The target is a DNA transformation protein from Gallibacterium.

Target sequence: MKKFTQTEINTAFISQKLTKLIGPVTVKSLFNGYGVFKNEHMFGIYQRKFFYIRATKEFAVLLLKLGATPCPYTSSSAAQYFHLPDEITQDDEKYRLYLNLSIAQVAYEKKRKKKKKQSQIRDLPNLSIKHERLLGRIGVRNVKEFKRRGPAKIFTQLKGIILIEGLGLYWKLVGALYLKHDSLLTREEKEEHLRLLNIALAQENYPQETL

Starting binder, an antibody Fv with a heavy chain (HC) and a light chain (LC), each numbered sequentially from its first residue: VH: QVQLQQSDAELVKPGASVKISCKASGYGLLFSLTHWVKQKPEQGLEWIGYIALQFPFLKYNEKFKGKATLTADKSSSTAYMQLNSLTSEDSAVYFCKMIAFDYWGQGTTLTVSS VL: DIVMTQSQKFMSTSLGNRVSVTCKASQNVKNSLAWFQQKPGQSPKTLIYSGSKRESGVPDRFTGSGSGTDFTLTINNVQSEDLAEYFCQQGFGSPNTFGGGTKLEIK

Predicted structure:
């Protein structure tokens, strides 16, 4: 015998209605109410028999003009969720349209967050918050500046402020440039970037390196 | 505030095609619908359809299917309406509008004349 | 299609008067109705949305009332700049049809 969870029982009405309009959704319990997800992104909140969809900026203004009301609960995150009026929720074509607009906005927001997160040095392969702080000491504060200076110049500048033994850190920087783990660097890549490193080292009167 | 800038007036021959643009500034087209409206002096206003920039939602007034083709370019925040097989009945002022009923472009006058 | 009827094509009034422009829908459009003003040679401008809500920057002498099938735009204390054509549009059903317009003249 299959038993339903309390979440499934408490959200059956809204889940069934949404599934008919936009296909399968998932529901997870929140501290206050339930989060409603499409394609692994939360676009709605279901609480006390009211369903709210996420809208921000000009989309939120549009929903307010259409008679939507903001979620009354005090979380700043919940203030960006809106209950649609009956004239929309009772018209399947309109409801589907605004549900899909909300889902698309959430997907866009998450994609932008992922791009912003990948623009941080700590988010590059092989690198961590420790490396981000270290590179900050030589003025490399973002991925744009990291790419502009390149691993060879960065490594050479780091030799001026910390003790570095071997090429382990250098290979981490080169891997980060190619967006791959340093263990996946080819011999050709290592040879080229060793050549670039040795040019930079010579310019600063540091000893040459070998594989 | 959103400002909608439409392309300049067009004078074309019957049988030709024309592509009218509507560029949004300030707000953008990402999560709104761009509606298109035709206005002839004695015939009033007619809704042509809408297009969403961000995803493949569009809708035509059945009267304009085959006459109008709506497209959008999200990188330039520009919606387009192409009118095909032009006749004198297509001579009108064409407006784009955005965010339901609130913002209108300045209009694009189309004159179809031989 | 939902037919929107503005029974008066022309209306004439004097400065300072009150006028009412009517719009009737062929079926229930609930509150999904907007009013527009169009001055000669200009784009339409939104006055009222959702039947009775005034758009930002619109003088309070413009009011919208009604719901369902019968809607009224009331202009109190008519000014010379109110010389325009007034349209309703329903947003309830596709296609989103317009009324035929009402031209307001100032004597």

Every structure and every change in binding described here comes from a computational model judging predicted interfaces, not from a measurement.

The first mutant carries one edit in CDR-H2, HC Phe55→Leu. In the starting design, which serves as the first template, Phe55 rests against the target's Leu101 and Ala104, two helix residues. The mutant scores above the template, so Leu55 is carried forward. Leu55 keeps both contacts and adds Asn100, while HC Tyr50 now reaches the target's Leu97. A likely reason is that leucine is smaller than phenylalanine but still greasy, and so suits this patch better.

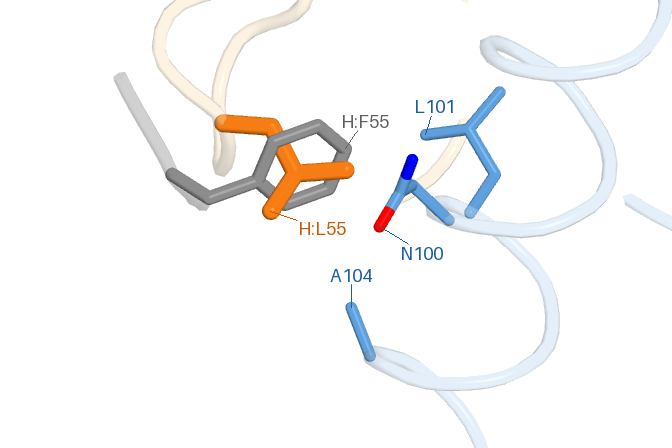
HC Phe55→Leu beside the target's Asn100, Leu101 and Ala104, with the old side chain in gray, the new one in orange and the target's residues in blue. Each close-up shows one of several predicted models, with close polar atoms joined by dashes; only those that persist from model to model count as bonds in the text.

The next mutant combines two edits, HC Phe31→Arg in CDR-H1 and HC Phe57→Ile in CDR-H2. In the template, Phe31 sits among the target's Phe59, Ala104, Gln105 and Tyr108, and Phe57 lies against Leu97 and Asn100. Predicted binding is far weaker, and the template stays as it was. The model can't place this mutant with any confidence, so there are no new contacts to read. Putting a positive charge where an aromatic ring met mostly nonpolar and aromatic side chains may be part of the problem, but the two edits aren't separated here.

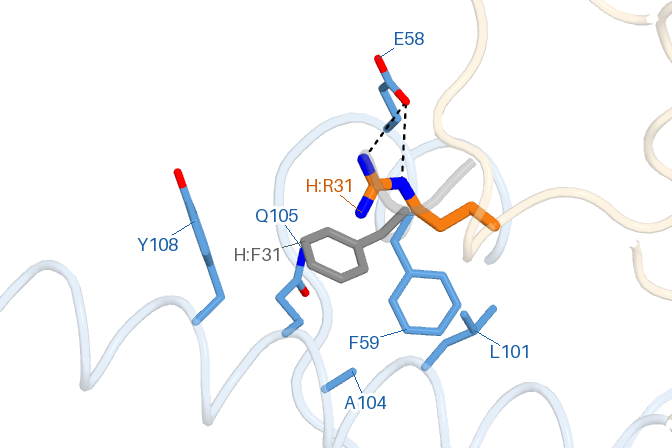
HC Phe31→Arg, with the target's Glu58, Phe59, Leu101, Ala104, Gln105 and Tyr108.

Now two edits in different loops: HC Gln54→Phe in CDR-H2 and HC Phe101→Tyr in CDR-H3. Gln54 has no lasting contact with the target, while Phe101 leans on the target's Glu58. Computed binding goes up, and both edits join the template. Phe54 now covers the target's Ala104 and Tyr108, and HC Tyr27 also picks up Tyr108. Tyr101, by contrast, loses its hold on Glu58. The new contacts suggest that the gain comes from an aromatic side chain replacing a polar one at position 54, though no mutant tests either edit alone.

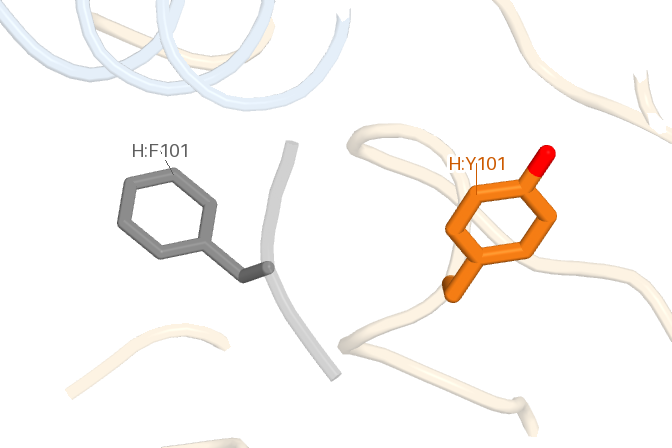
HC Phe101→Tyr, with the old binder laid onto the new pose.

Position 31 comes up again, this time alone: HC Phe31→Met. The template's Phe31 still touches the target's Phe59, Ala104, Gln105 and Tyr108. This mutant scores below the template and is dropped. Met31 holds no lasting contact, and nearby HC Tyr27 loses Tyr108 while HC Leu29 loses Glu58. Methionine is greasy but has no ring, which probably matters beside aromatic target residues such as Phe59 and Tyr108.

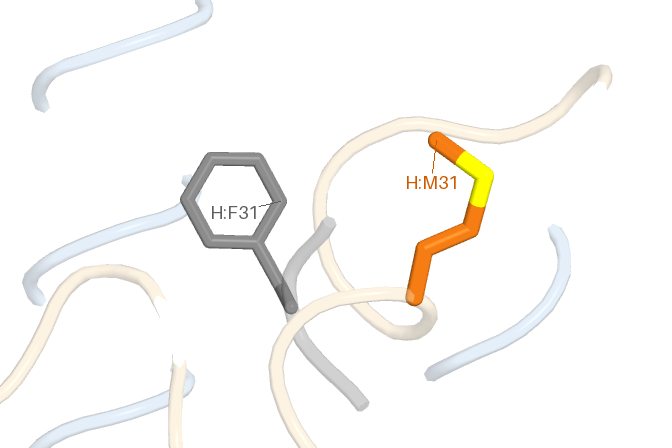
HC Phe31→Met, with the old binder laid onto the new pose.

Four heavy-chain edits arrive together in the following mutant: Tyr27→Trp, Gly28→Gln and Phe31→Tyr in CDR-H1, plus Phe54→Val in CDR-H2. Before the change, Tyr27 touches the target's Lys57, Tyr108 and Arg112, Gly28 only grazes Lys57, Glu58 and Phe59, Phe31 has its usual four partners, and Phe54 covers Ala104 and Tyr108. The mutant is expected to reduce affinity by a large margin, so the template is unchanged. Tyr31 keeps Phe59, Gln105 and Tyr108 but not Ala104. Trp27 and Val54 lose their contacts altogether, and Gln28 just brushes Glu58. LC Gly91 gains a backbone hydrogen bond to Lys94, which evidently doesn't make up for the rest. Valine is probably too small to replace the phenylalanine at 54, but the blame can't be divided among four edits.

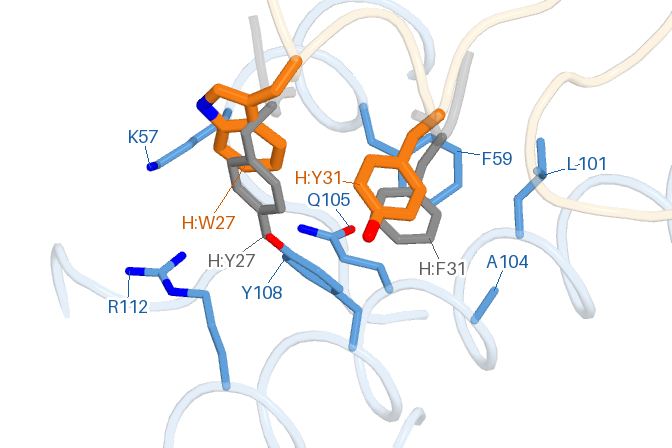
HC Phe31→Tyr and HC Tyr27→Trp, with the target's Lys57, Phe59, Leu101, Ala104, Gln105, Tyr108 and Arg112.

Another set of four spans both chains: HC Leu30→Ile in CDR-H1, HC Asp102→Gln in CDR-H3, LC Lys30→Trp in CDR-L1 and LC Tyr49→Arg in the light-chain framework. In the template, HC Leu30 touches the target's Tyr108, Asp102 forms a salt bridge with Lys65, LC Lys30 lies along Glu87, and Tyr49 covers Lys65. Predicted binding is weaker, and none of the four is kept. The binder settles in a different pose: Ile30 and Gln102 make no lasting contact, Trp30 moves to the target's Lys20, and Arg49 forms a salt bridge with Asp91. Gln102 is neutral, so it can't replace the salt bridge to Lys65, and that loss may contribute. With the whole pose shifted, no single edit can be held responsible.

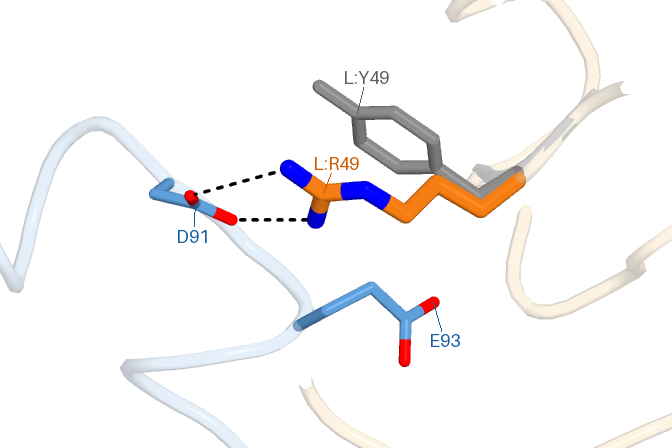
LC Tyr49→Arg near the target's Asp91 and Glu93, with the old binder laid onto the new pose.

Back to a single edit, in CDR-H3: HC Ala100→Pro. Ala100 is small and only just reaches the target's Leu62. The mutant is expected to enhance affinity, and Pro100 enters the template. It touches Glu58, Val61 and Leu62, and its backbone hydrogen-bonds to Lys65. In CDR-H1, Leu30 and Phe31 both gain backbone hydrogen bonds to Glu58, and Phe31 also rests on that residue, although it gives up Phe59 and HC Tyr27 gives up Lys57 and Tyr108. Proline offers more nonpolar surface than alanine, which plausibly helps next to Val61 and Leu62.

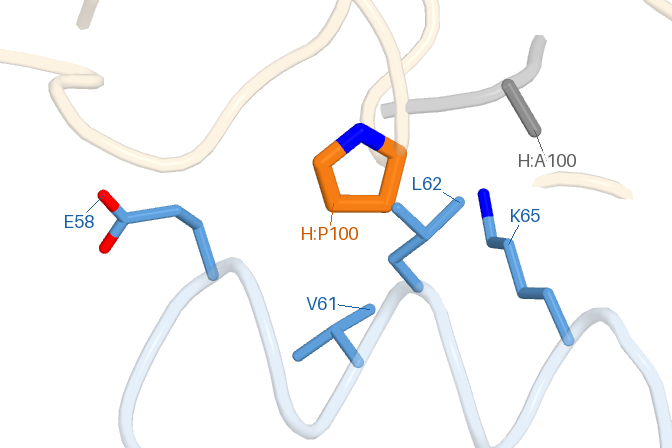
HC Ala100→Pro, with the target's Glu58, Val61, Leu62 and Lys65.

HC Leu33→Phe changes a CDR-H1 residue that touches the target's Leu62 and Leu97. Here computed binding goes down, and Leu33 stays in the template. Phe33 actually keeps both leucines and adds Leu101, but HC Tyr50 loses Leu97 and HC Ile99 loses Leu62. The larger ring probably crowds its neighbors, so its extra contact comes at their expense.

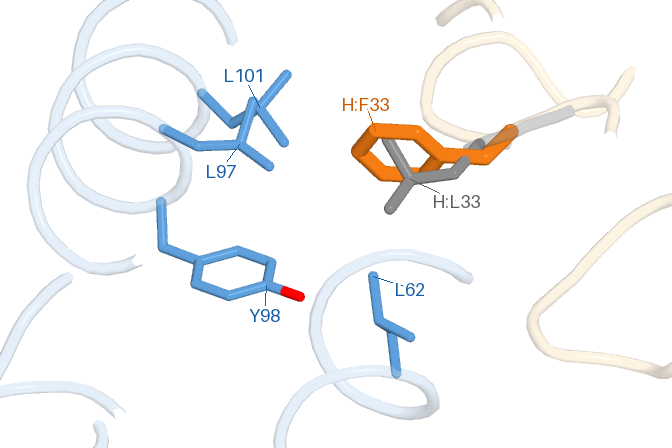
HC Leu33→Phe, with the target's Leu62, Leu97, Tyr98 and Leu101.

On the light chain, LC Lys30→Arg alters the CDR-L1 residue that lies along the target's Glu87. The mutant scores level with the template, which is left as it is. Arg30 touches Glu87 more lightly than lysine did. Both side chains are positively charged and face an acidic residue, which may be why the swap costs so little.

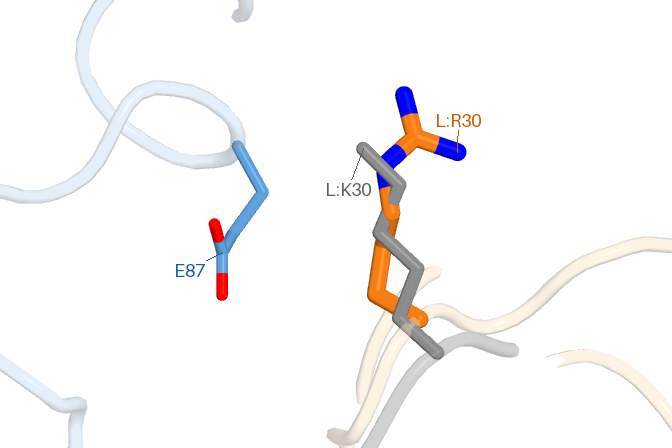
LC Lys30→Arg beside the target's Glu87.

In CDR-H2, HC Phe54→Met tests the residue that covers the target's Ala104 and Tyr108. Predicted binding is essentially unchanged, and the template keeps Phe54. Met54 holds on to Tyr108 but lets go of Ala104. Methionine is also long and nonpolar, so it seems able to do much the same job here.

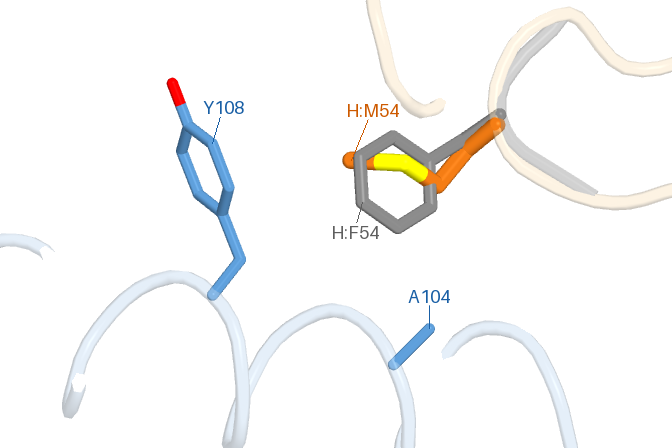
HC Phe54→Met, with the target's Ala104 and Tyr108.

HC Phe31→Met returns, now against a template that contains Pro100. Phe31 currently touches the target's Glu58, Ala104, Gln105 and Tyr108, and its backbone hydrogen-bonds to Glu58. The mutant scores far below the template and is discarded. The model finds no placement it trusts, so the new contacts can't be described. As before, the missing aromatic ring is the likeliest explanation.

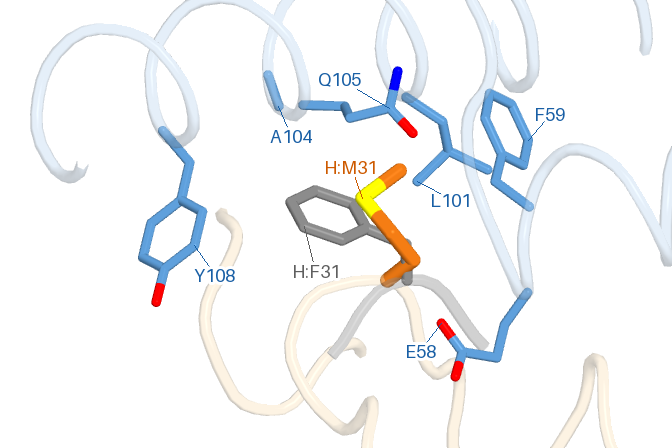
HC Phe31→Met, with the target's Glu58, Phe59, Leu101, Ala104, Gln105 and Tyr108.

The next mutant has four edits: HC Pro56→Gly and HC Phe57→Thr in CDR-H2, HC Ile99→Leu in CDR-H3, and LC Gly91→Ser in CDR-L3. Pro56 makes no lasting contact, Phe57 touches the target's Arg96, Leu97 and Asn100, Ile99 sits on Leu62, and Gly91 only skims Lys94. Predicted binding is stronger, and all four edits move into the template. Thr57 keeps just Leu97, Leu99 stays on Leu62, Gly56 is still free of the target, and the backbone of Ser91 now hydrogen-bonds to Lys94. HC Leu55 loses Ala104. Contacts are both won and lost, so they don't explain the gain clearly or show which edit brings it.

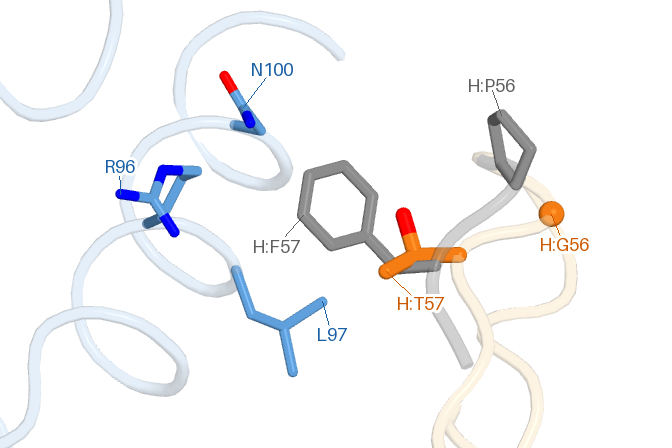
HC Phe57→Thr and HC Pro56→Gly, with the target's Arg96, Leu97 and Asn100.

HC Phe31→Ile tries a branched side chain at the position where Phe31 meets Glu58, Ala104, Gln105 and Tyr108. The expected loss of affinity is large, and Phe31 remains. Ile31 touches the target's Phe59, Leu101 and Gln105 instead, and the backbone hydrogen bonds from positions 30 and 31 to Glu58 both vanish. HC Leu33 also loses Leu62, and LC Lys30 loses Glu87, while LC Ser32 gains a hydrogen bond to Glu87. Isoleucine is nonpolar but smaller than phenylalanine and not aromatic, so it probably can't fill the same space.

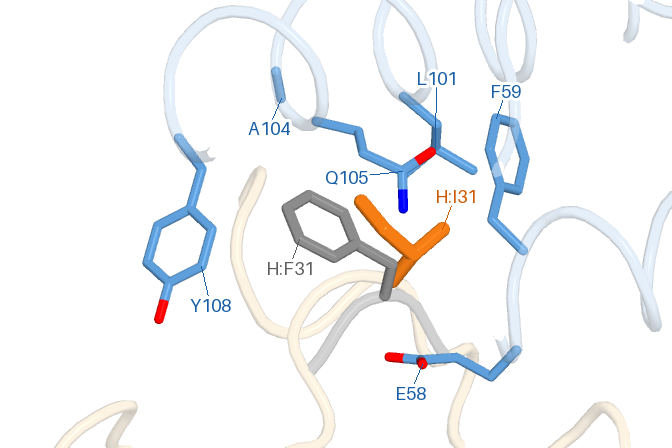
HC Phe31→Ile, with the target's Glu58, Phe59, Leu101, Ala104, Gln105 and Tyr108.

Nearby in CDR-H1, HC Gly28→Asn replaces a glycine that only grazes the target's Glu58. This mutant scores about the same as the template, which doesn't change. Asn28 grazes Glu58 just as lightly, and with so little contact either way, a flat result is unsurprising.

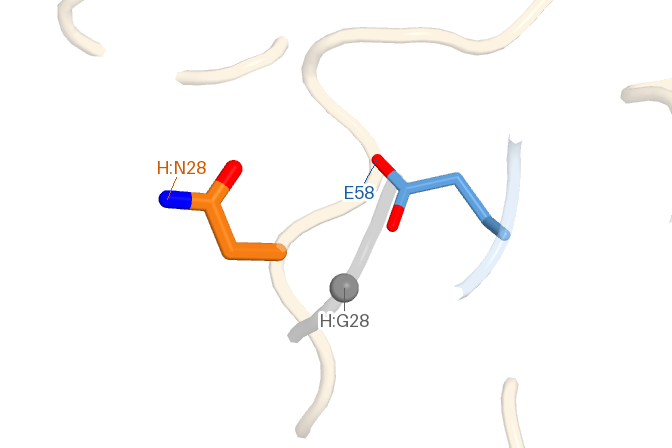
HC Gly28→Asn beside the target's Glu58.

Two light-chain edits come together in LC Lys30→Asn, in CDR-L1, and LC Gly93→Asp, in CDR-L3. Lys30 lies along the target's Glu87, while Gly93 has no lasting contact. The mutant scores below the template, so both original residues stay. Asn30 has only a faint touch on Glu87, Asp93 finds no partner, and the backbone hydrogen bond from LC Ser91 to Lys94 is lost. Losing the positive charge opposite Glu87 may hurt, but the mutant doesn't separate that from the effect of Asp93.

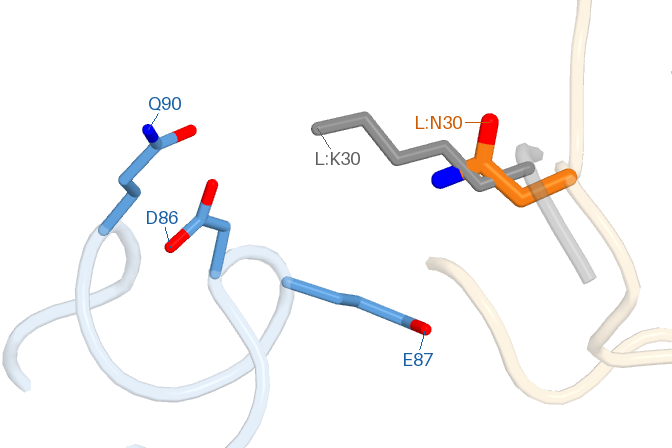
LC Lys30→Asn, with the target's Asp86, Glu87 and Gln90.

The best design overall is therefore the template that gained Gly56, Thr57 and Leu99 on the heavy chain and Ser91 on the light chain, on top of the earlier Phe54, Leu55, Pro100 and Tyr101. Its predicted binding is far stronger than that of the starting design.

Final binder: VH: QVQLQQSDAELVKPGASVKISCKASGYGLLFSLTHWVKQKPEQGLEWIGYIALFLGTLKYNEKFKGKATLTADKSSSTAYMQLNSLTSEDSAVYFCKMLPYDYWGQGTTLTVSS VL: DIVMTQSQKFMSTSLGNRVSVTCKASQNVKNSLAWFQQKPGQSPKTLIYSGSKRESGVPDRFTGSGSGTDFTLTINNVQSEDLAEYFCQQSFGSPNTFGGGTKLEIK

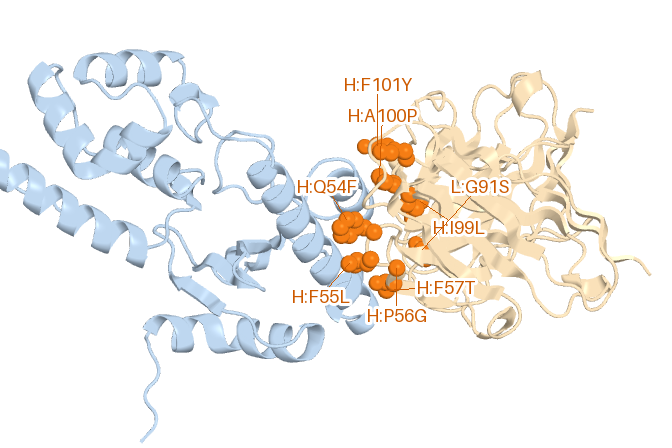
The whole final complex, with the target in pale blue, the binder in pale orange and the side chains that differ from the start as orange spheres.

So what do the predictions favor against this target? Above all, a phenylalanine at HC 31, set among Glu58, Ala104, Gln105 and Tyr108. Methionine and isoleucine each fail there on their own, and arginine and tyrosine appear only in losing combinations. Position 54 seems to want a large nonpolar side chain over Tyr108: phenylalanine and methionine score alike, while valine was tried only alongside other edits. Leucine is favored at HC 33 and 55, facing the helix residues around Leu97 and Leu101, and phenylalanine does worse than leucine at both. Proline at HC 100 suits the patch formed by Glu58, Val61 and Leu62.

Around this greasy center, charge matters. HC Lys59 pairs with Glu93 and LC Glu55 with Lys65, though neither was varied. At LC 30, facing Glu87, lysine and arginine score alike, while tryptophan and asparagine appear only in weaker combinations, so keeping a positive charge is the sensible default. The things to avoid are shrinking or charging HC 31, enlarging HC 33, and reading too much into any one edit from a group, including the four that came in together last.